Antibody Fv substitutions against a Bacteroidales DUF4286 domain-containing protein

The site on this DUF4286 domain-containing protein from Bacteroidales posed a mixed chemical problem. Its strands exposed aliphatic and aromatic side chains, flanked by helices and by loops rich in serine and glutamate. A binder had to cover greasy surface without burying polar groups unpartnered. All structures and changes in binding described here came from computation, not measurement.

Target sequence: MLIFNITYLVSDKVRAPWLTWVREQHIPFMLNSNYFTQPQLARVITSAEQEGTSFSVQFRVEDMRTLKLWNQEFSAEFKEECSRQFGSEVVFFTTVLDLIDHN

Starting Fv: VH: EVQLVESGPGLVKPSETLSLTCTVSRFSGGSYIVTWIRQPPGKGLEWIGGILDSGRTFYSSWAKSRVTISVDTSKNQFSLKLSSVTAADTAVYYCARADDENSGTPFALDLWGQGTLVTVSS VL: DIQMTQSPSSLSASVGDRVTITCQSIKSLIGMALGWYQQKPGKAPKLLIYEMFFLASGVPSRFSGSGSGTDFTLTISSLQPEDFATYYCAGFEFESQTGTFGQGTKVEIK

Predicted starting complex, target first:
Amino acid sequence: MLIFNITYLVSDKVRAPWLTWVREQHIPFMLNSNYFTQPQLARVITSAEQEGTSFSVQFRVEDMRTLKLWNQEFSAEFKEECSRQFGSEVVFFTTVLDLIDHN
Amino acid sequence: EVQLVESGPGLVKPSETLSLTCTVSRFSGGSYIVTWIRQPPGKGLEWIGGILDSGRTFYSSWAKSRVTISVDTSKNQFSLKLSSVTAADTAVYYCARADDENSGTPFALDLWGQGTLVTVSS
Amino acid sequence: DIQMTQSPSSLSASVGDRVTITCQSIKSLIGMALGWYQQKPGKAPKLLIYEMFFLASGVPSRFSGSGSGTDFTLTISSLQPEDFATYYCAGFEFESQTGTFGQGTKVEIK
Repeated sequence: MLIFNITYLVSDKVRAPWLTWVREQHIPFMLNSNYFTQPQLARVITSAEQEGTSFSVQFRVEDMRTLKLWNQEFSAEFKEECSRQFGSEVVFFTTVLDLIDHN
Repeated sequence: EVQLVESGPGLVKPSETLSLTCTVSRFSGGSYIVTWIRQPPGKGLEWIGGILDSGRTFYSSWAKSRVTISVDTSKNQFSLKLSSVTAADTAVYYCARADDENSGTPFALDLWGQGTLVTVSS
Repeated sequence: DIQMTQSPSSLSASVGDRVTITCQSIKSLIGMALGWYQQKPGKAPKLLIYEMFFLASGVPSRFSGSGSGTDFTLTISSLQPEDFATYYCAGFEFESQTGTFGQGTKVEIK
């Protein structure tokens, strides 16, 4: 079982519409692929030395093979959906974690 | 096809300001970040900072007090200014960015300039 | 700023060997944009791996990335003559909004 984590760096200018978008469009888009479950949205606590707010959007995915299948099928749309709406006011990157302790 | 070219003086005197320009060969229409990296001769890569086309900047902690990164989108130009230089600032300076396919992932630097050597010497 | 420690600093290997280079962070890898770069003498770095395990366009499938906890690893499954170079891990840490490179690993052909 893996965690697919998306870290968004969101400018103050677009924070409110981004929070609406992530809840109403992005998370449903990810779940509708049927590869991901258990969405979590959190604000990242930062040192606040630079402008903007950091958010983490996390999903569970079964294994690396499943994540690679999702990537082959959906990666282009996944990368484009945020930039189409917010341009460079929102940037992001992904991290994959192996879930060691679960149950 | 997008290309990046670094330009500026190859020689800078101690205590002066190093000034470099990164020119992007064509407008791509996507969102992207331009990142500045340097490499002292015979040494490793050092991340300096980056700028989005919106003007939002990111700096390494050492760079915050000495470095200004800026953009002129009308000229497709990104600038680096490094103040109060010493011999330790002698390096090859690179600009780099994500490809248009990676516009939402500014840290995947798959387009690099050739680099320009800047020597700090009297 | 984050600190990333690469090991080994250099290695010598034969064509066909499996090569592993490790980058260790002081902090958990969650919240870091992680990548691997290859650099040959006199050339700009080339992106190999981005976001821990995604292969960059045009990079041979013998290259792979992985990570667990604080360790971020590049593997070359079967070393080729064109693979001797210096390899750098890179990370951008979201909490501090800063980037860093590891010190590099020089891979030499035996």

Binder residues are marked HC (heavy chain) or LC (light chain), and unmarked residues belong to the target. Numbering is sequential along each chain. Each candidate was made from the running best and compared with it.

1. LC F53W, in CDR-L2, was predicted to be harmless. Tryptophan lay against M64 and V96, just as phenylalanine had, so the larger ring found no new partner. The starting design remained the running best.

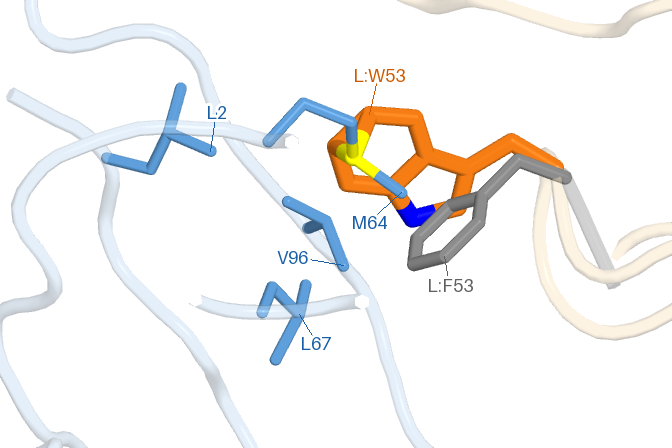
LC F53W near M64, L67 and V96, with the old side chain gray, the new one orange and target residues blue. Here and below, any dashes link polar atoms that lie close in one sampled model; the text counts only contacts that most of the models share.

2. HC S31N (CDR-H1) with LC F94Y (CDR-L3) left predicted affinity about the same. Asparagine exchanged serine's hydrogen bond to the S88 backbone for one to the V90 backbone. Tyrosine kept most of phenylalanine's neighbours, including L9 and F93, while trading Y8 for V44. These looked like even exchanges, and neither substitution was kept.

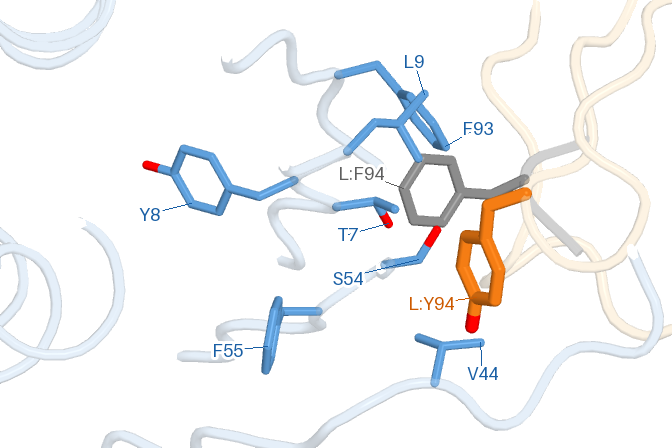
LC F94Y with T7, L9, V44, S54 and F93.

3. HC S54N, in CDR-H2, was predicted to improve binding. Serine had only grazed S88, whereas asparagine rested against it and hydrogen-bonded to E89. The longer amide probably reached a polar partner that the hydroxyl could not. Although LC Q97 lost contact with Q50, this became the running best.

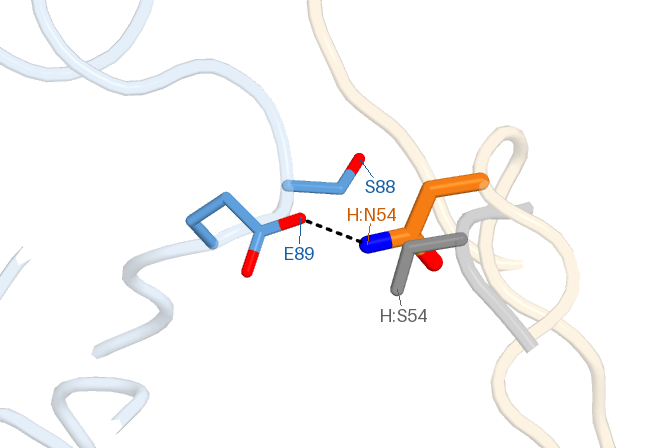
HC S54N beside S88 and E89.

4. With HC S103D (CDR-H3) and LC F54W (CDR-L2), predicted affinity increased. Phenylalanine had touched L67 and N71, and tryptophan extended that coverage to M64 and K68. Aspartate, like serine before it, hardly met the target. Broader burial of the helical surface was the likelier explanation, though neither substitution was tried alone. Both were carried forward.

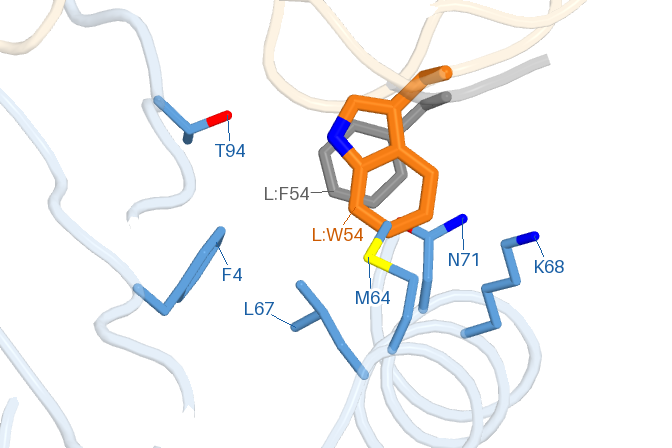
LC F54W with M64, L67, K68 and N71.

5. HC D103E together with LC F53L had an essentially neutral predicted effect. The longer acid still only brushed K79 and formed no salt bridge. Leucine covered M64 and V96 as both aromatic residues had, suggesting that this patch accepted various hydrophobic shapes. The running best was unchanged.

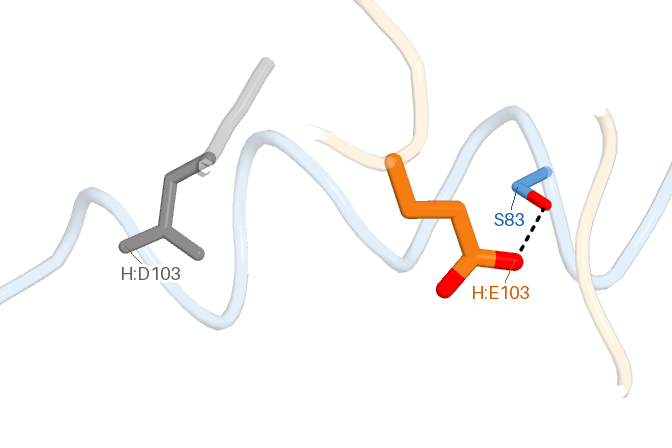
HC D103E near S83, with the old binder laid onto the new pose.

6. The CDR-H3 pair HC D103P and HC P106L was predicted to be helpful. Proline settled against K79, E80 and S83, where aspartate had made only glancing contact with the target. Leucine stayed on V91 and added a backbone hydrogen bond with F92. Unlike proline, leucine has a backbone NH to donate, which may have helped the loop pair with this strand. HC G104 also bonded to the F92 backbone, HC N102 to K79 and HC S31 to S83. Both substitutions entered the running best, their separate contributions unknown.

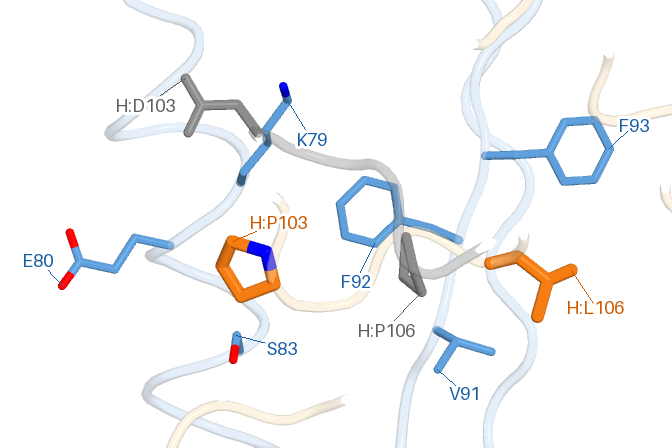
HC D103P and HC P106L with K79, S83, V91 and F92, the old binder laid onto the new pose.

7. HC S31P with LC Q97L (CDR-L3) was predicted to impair binding. Proline stayed near G87 and S88 but could not retain serine's hydrogen bond to S83. Leucine met L9 in place of glutamine's partner Q50, and HC L106 lost its backbone bond with F92. Giving up polar contacts may have been the cost, and the pair was dropped.

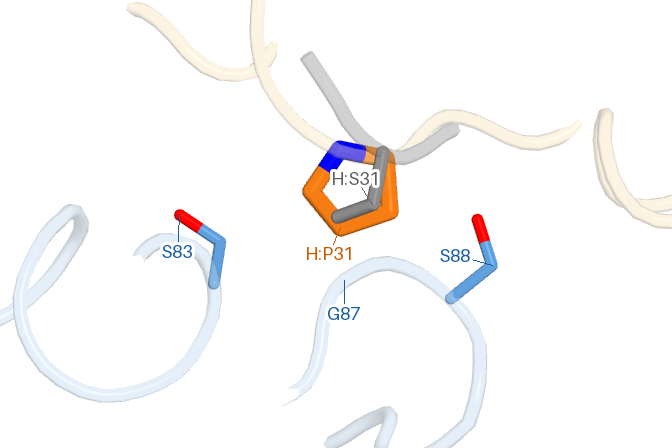
HC S31P beside S83, G87 and S88.

8. Predicted affinity scarcely moved with HC S31K and LC F94R. Lysine gave up the S83 hydrogen bond but found the V90 backbone. Arginine preserved phenylalanine's contacts with V44 and F93, and hydrogen-bonded to T7 and through the backbone to S54. The new bonds perhaps offset the losses, which included the bond from HC R56 to the E51 backbone. Neither substitution was kept.

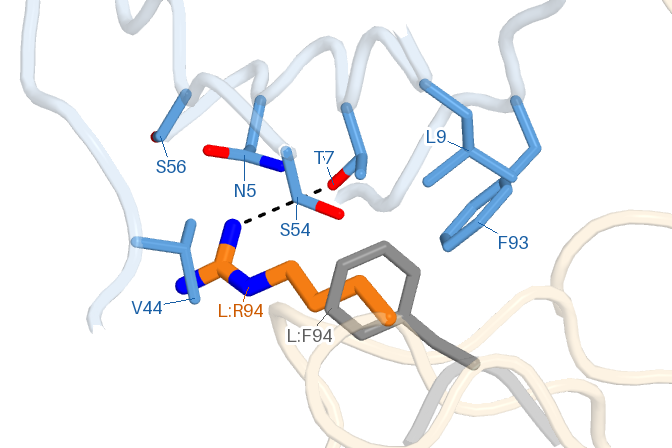
LC F94R among T7, V44, S54 and F93.

9. For LC E95M and LC Q97S, both in CDR-L3, the predicted effect was strongly negative. Glutamate had hydrogen-bonded to the side chain and backbone of S47, while methionine offered only nonpolar contact with V44 and T46. Serine fell almost out of reach of Q50. The pair probably loosened the hold on this polar loop, and it was discarded.

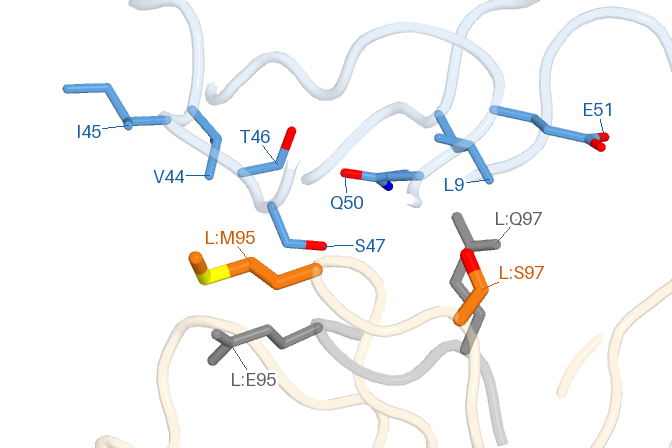
LC E95M and LC Q97S with V44, T46, S47 and Q50.

10. Predicted affinity decreased with HC T105N (CDR-H3) and LC Y50K (framework). Both threonine and asparagine merely skimmed F92. Tyrosine had leaned on K79 and hydrogen-bonded to it, but lysine made no lasting target contact. Losing that partner and placing like charges close together was a plausible cause. The running best stood.

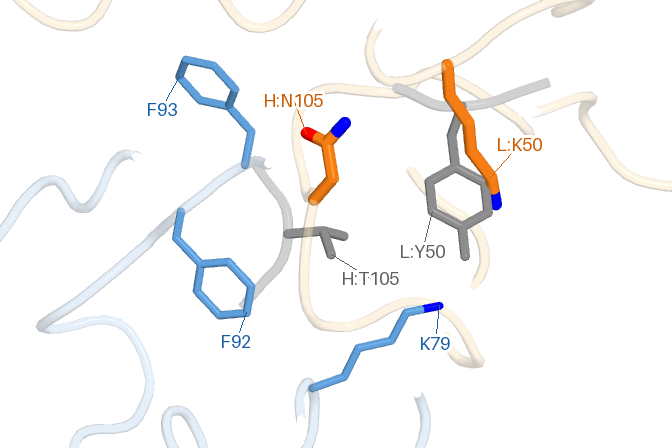
HC T105N and LC Y50K with K79, F92 and F93.

11. HC S31K, this time with HC F58Y (CDR-H2), was predicted to be very harmful. Lysine again lost the S83 bond, now without a replacement. Tyrosine made fuller contact with L9 than phenylalanine had, while HC R56 again lost its bond to the E51 backbone. Because the lysine had been tolerated in candidate 8, suspicion fell on the added hydroxyl, but the contacts did not explain so large a drop. The pair was rejected.

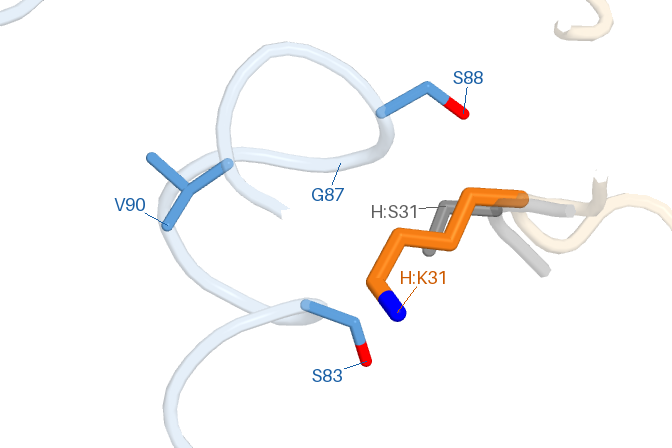
HC S31K with S83, G87, S88 and V90.

12. The combination of LC A56K (CDR-L2) and LC F94I was predicted to improve binding. Neither alanine nor lysine made steady target contact. Isoleucine sat against L9 and F93, giving up phenylalanine's contacts with T7, V44, Q50 and S54, and HC L106 gained contact with F92. A compact branched side chain may have fitted the strands better, though an indirect effect of the lysine could not be excluded. This became the running best.

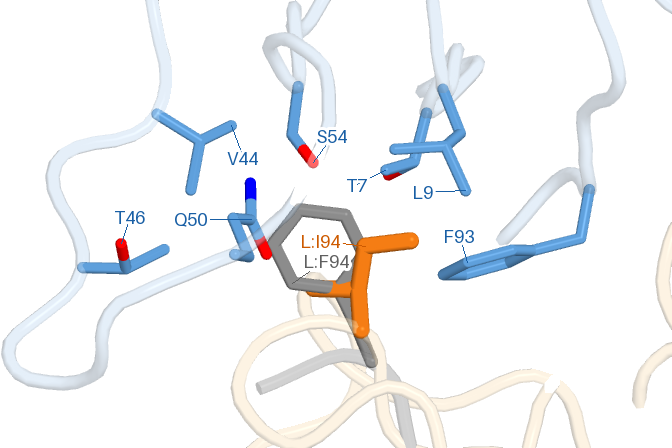
LC F94I with T7, L9, V44 and F93.

13. Predicted affinity decreased sharply with HC F58I and HC L106K. Isoleucine lost phenylalanine's contact with L9. Leucine had nestled among L9, V91 and F92 and bonded to the F92 backbone, and lysine retained none of this. A charge was probably ill suited to that hydrophobic patch, although either substitution could have contributed. Both were dropped.

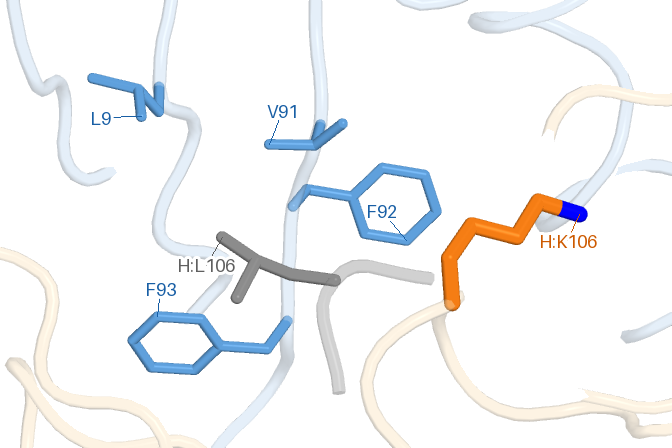
HC L106K with L9, V91, F92 and F93.

14. LC E95N with LC Q97Y was predicted to impair binding severely. Asparagine made a backbone bond with A48 but lost glutamate's bonds to S47. Tyrosine still touched L9 and Q50, without glutamine's hydrogen bonds to Q50 and the E51 backbone. HC R56 and HC F58 also slipped off L9. As in candidate 9, weaker anchoring to the loop was the likely cause, and the running best was retained.

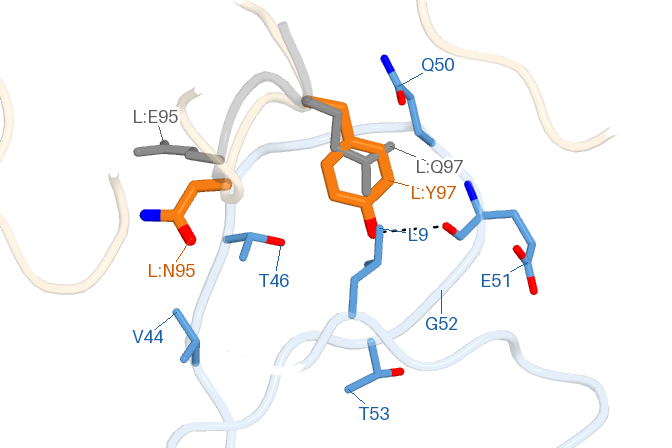
LC Q97Y and LC E95N with L9, T46, Q50 and E51.

15. On its own, LC Q97R had a negative predicted effect. Arginine kept glutamine's contacts and even added a hydrogen bond to the G52 backbone. However, HC R56 lost its bond to the E51 backbone and HC L106 left L9. The larger, charged side chain may have disturbed these neighbours, so glutamine was kept.

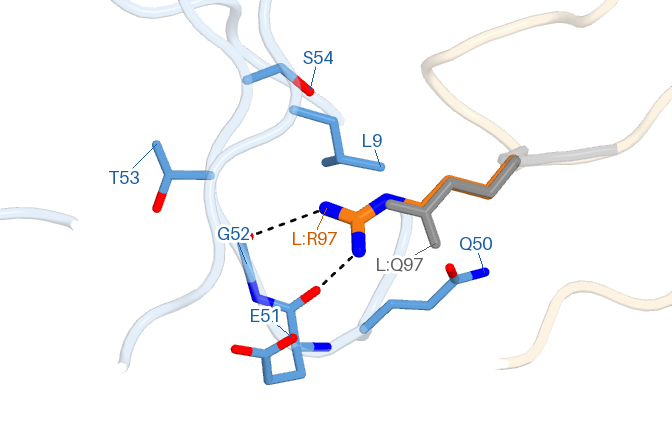
LC Q97R with L9, Q50, E51 and G52.

Candidate 12 was the best overall, with a confidently modelled interface and far better predicted binding than the start. It carried HC S54N, HC S103P, HC P106L, LC F54W, LC A56K and LC F94I.

Final Fv: VH: EVQLVESGPGLVKPSETLSLTCTVSRFSGGSYIVTWIRQPPGKGLEWIGGILDNGRTFYSSWAKSRVTISVDTSKNQFSLKLSSVTAADTAVYYCARADDENPGTLFALDLWGQGTLVTVSS VL: DIQMTQSPSSLSASVGDRVTITCQSIKSLIGMALGWYQQKPGKAPKLLIYEMFWLKSGVPSRFSGSGSGTDFTLTISSLQPEDFATYYCAGFEIESQTGTFGQGTKVEIK

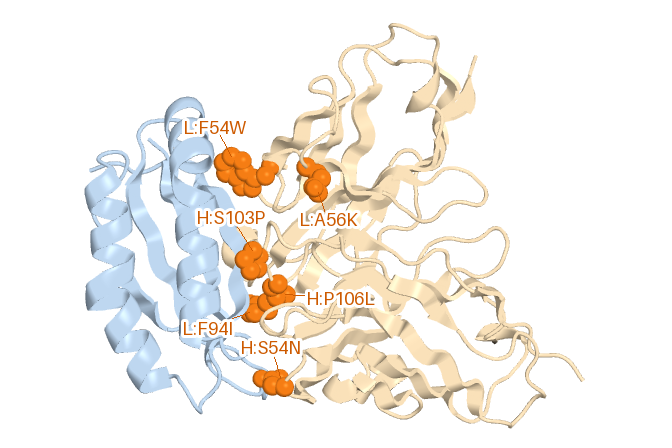
The final complex, with the target pale blue, the binder pale orange and side chains that differ from the start as orange spheres.

The predictions favored hydrophobic cover for the strand residues L9, V91, F92 and F93, supplied by HC L106, HC F58 and LC I94, with CDR-H3 pairing to the F92 backbone. On the helices they favored a broad ring at LC 54 and proline at HC 103, while LC 53 tolerated leucine or an aromatic residue. Most of these preferences came from paired substitutions and remained inferences.

Around that core, the predictions favored polar side chains of suitable reach: HC N54 for E89, HC R56 for E51, LC E95 for S47 and LC Q97 for Q50 and the E51 backbone. The single substitutions supported HC N54 and LC Q97 most directly. Predicted binding fell in every candidate that put lysine at HC 106 or LC 50, or that replaced HC F58, LC E95 or LC Q97. Those were the changes to avoid, even when the new side chain gained a contact of its own.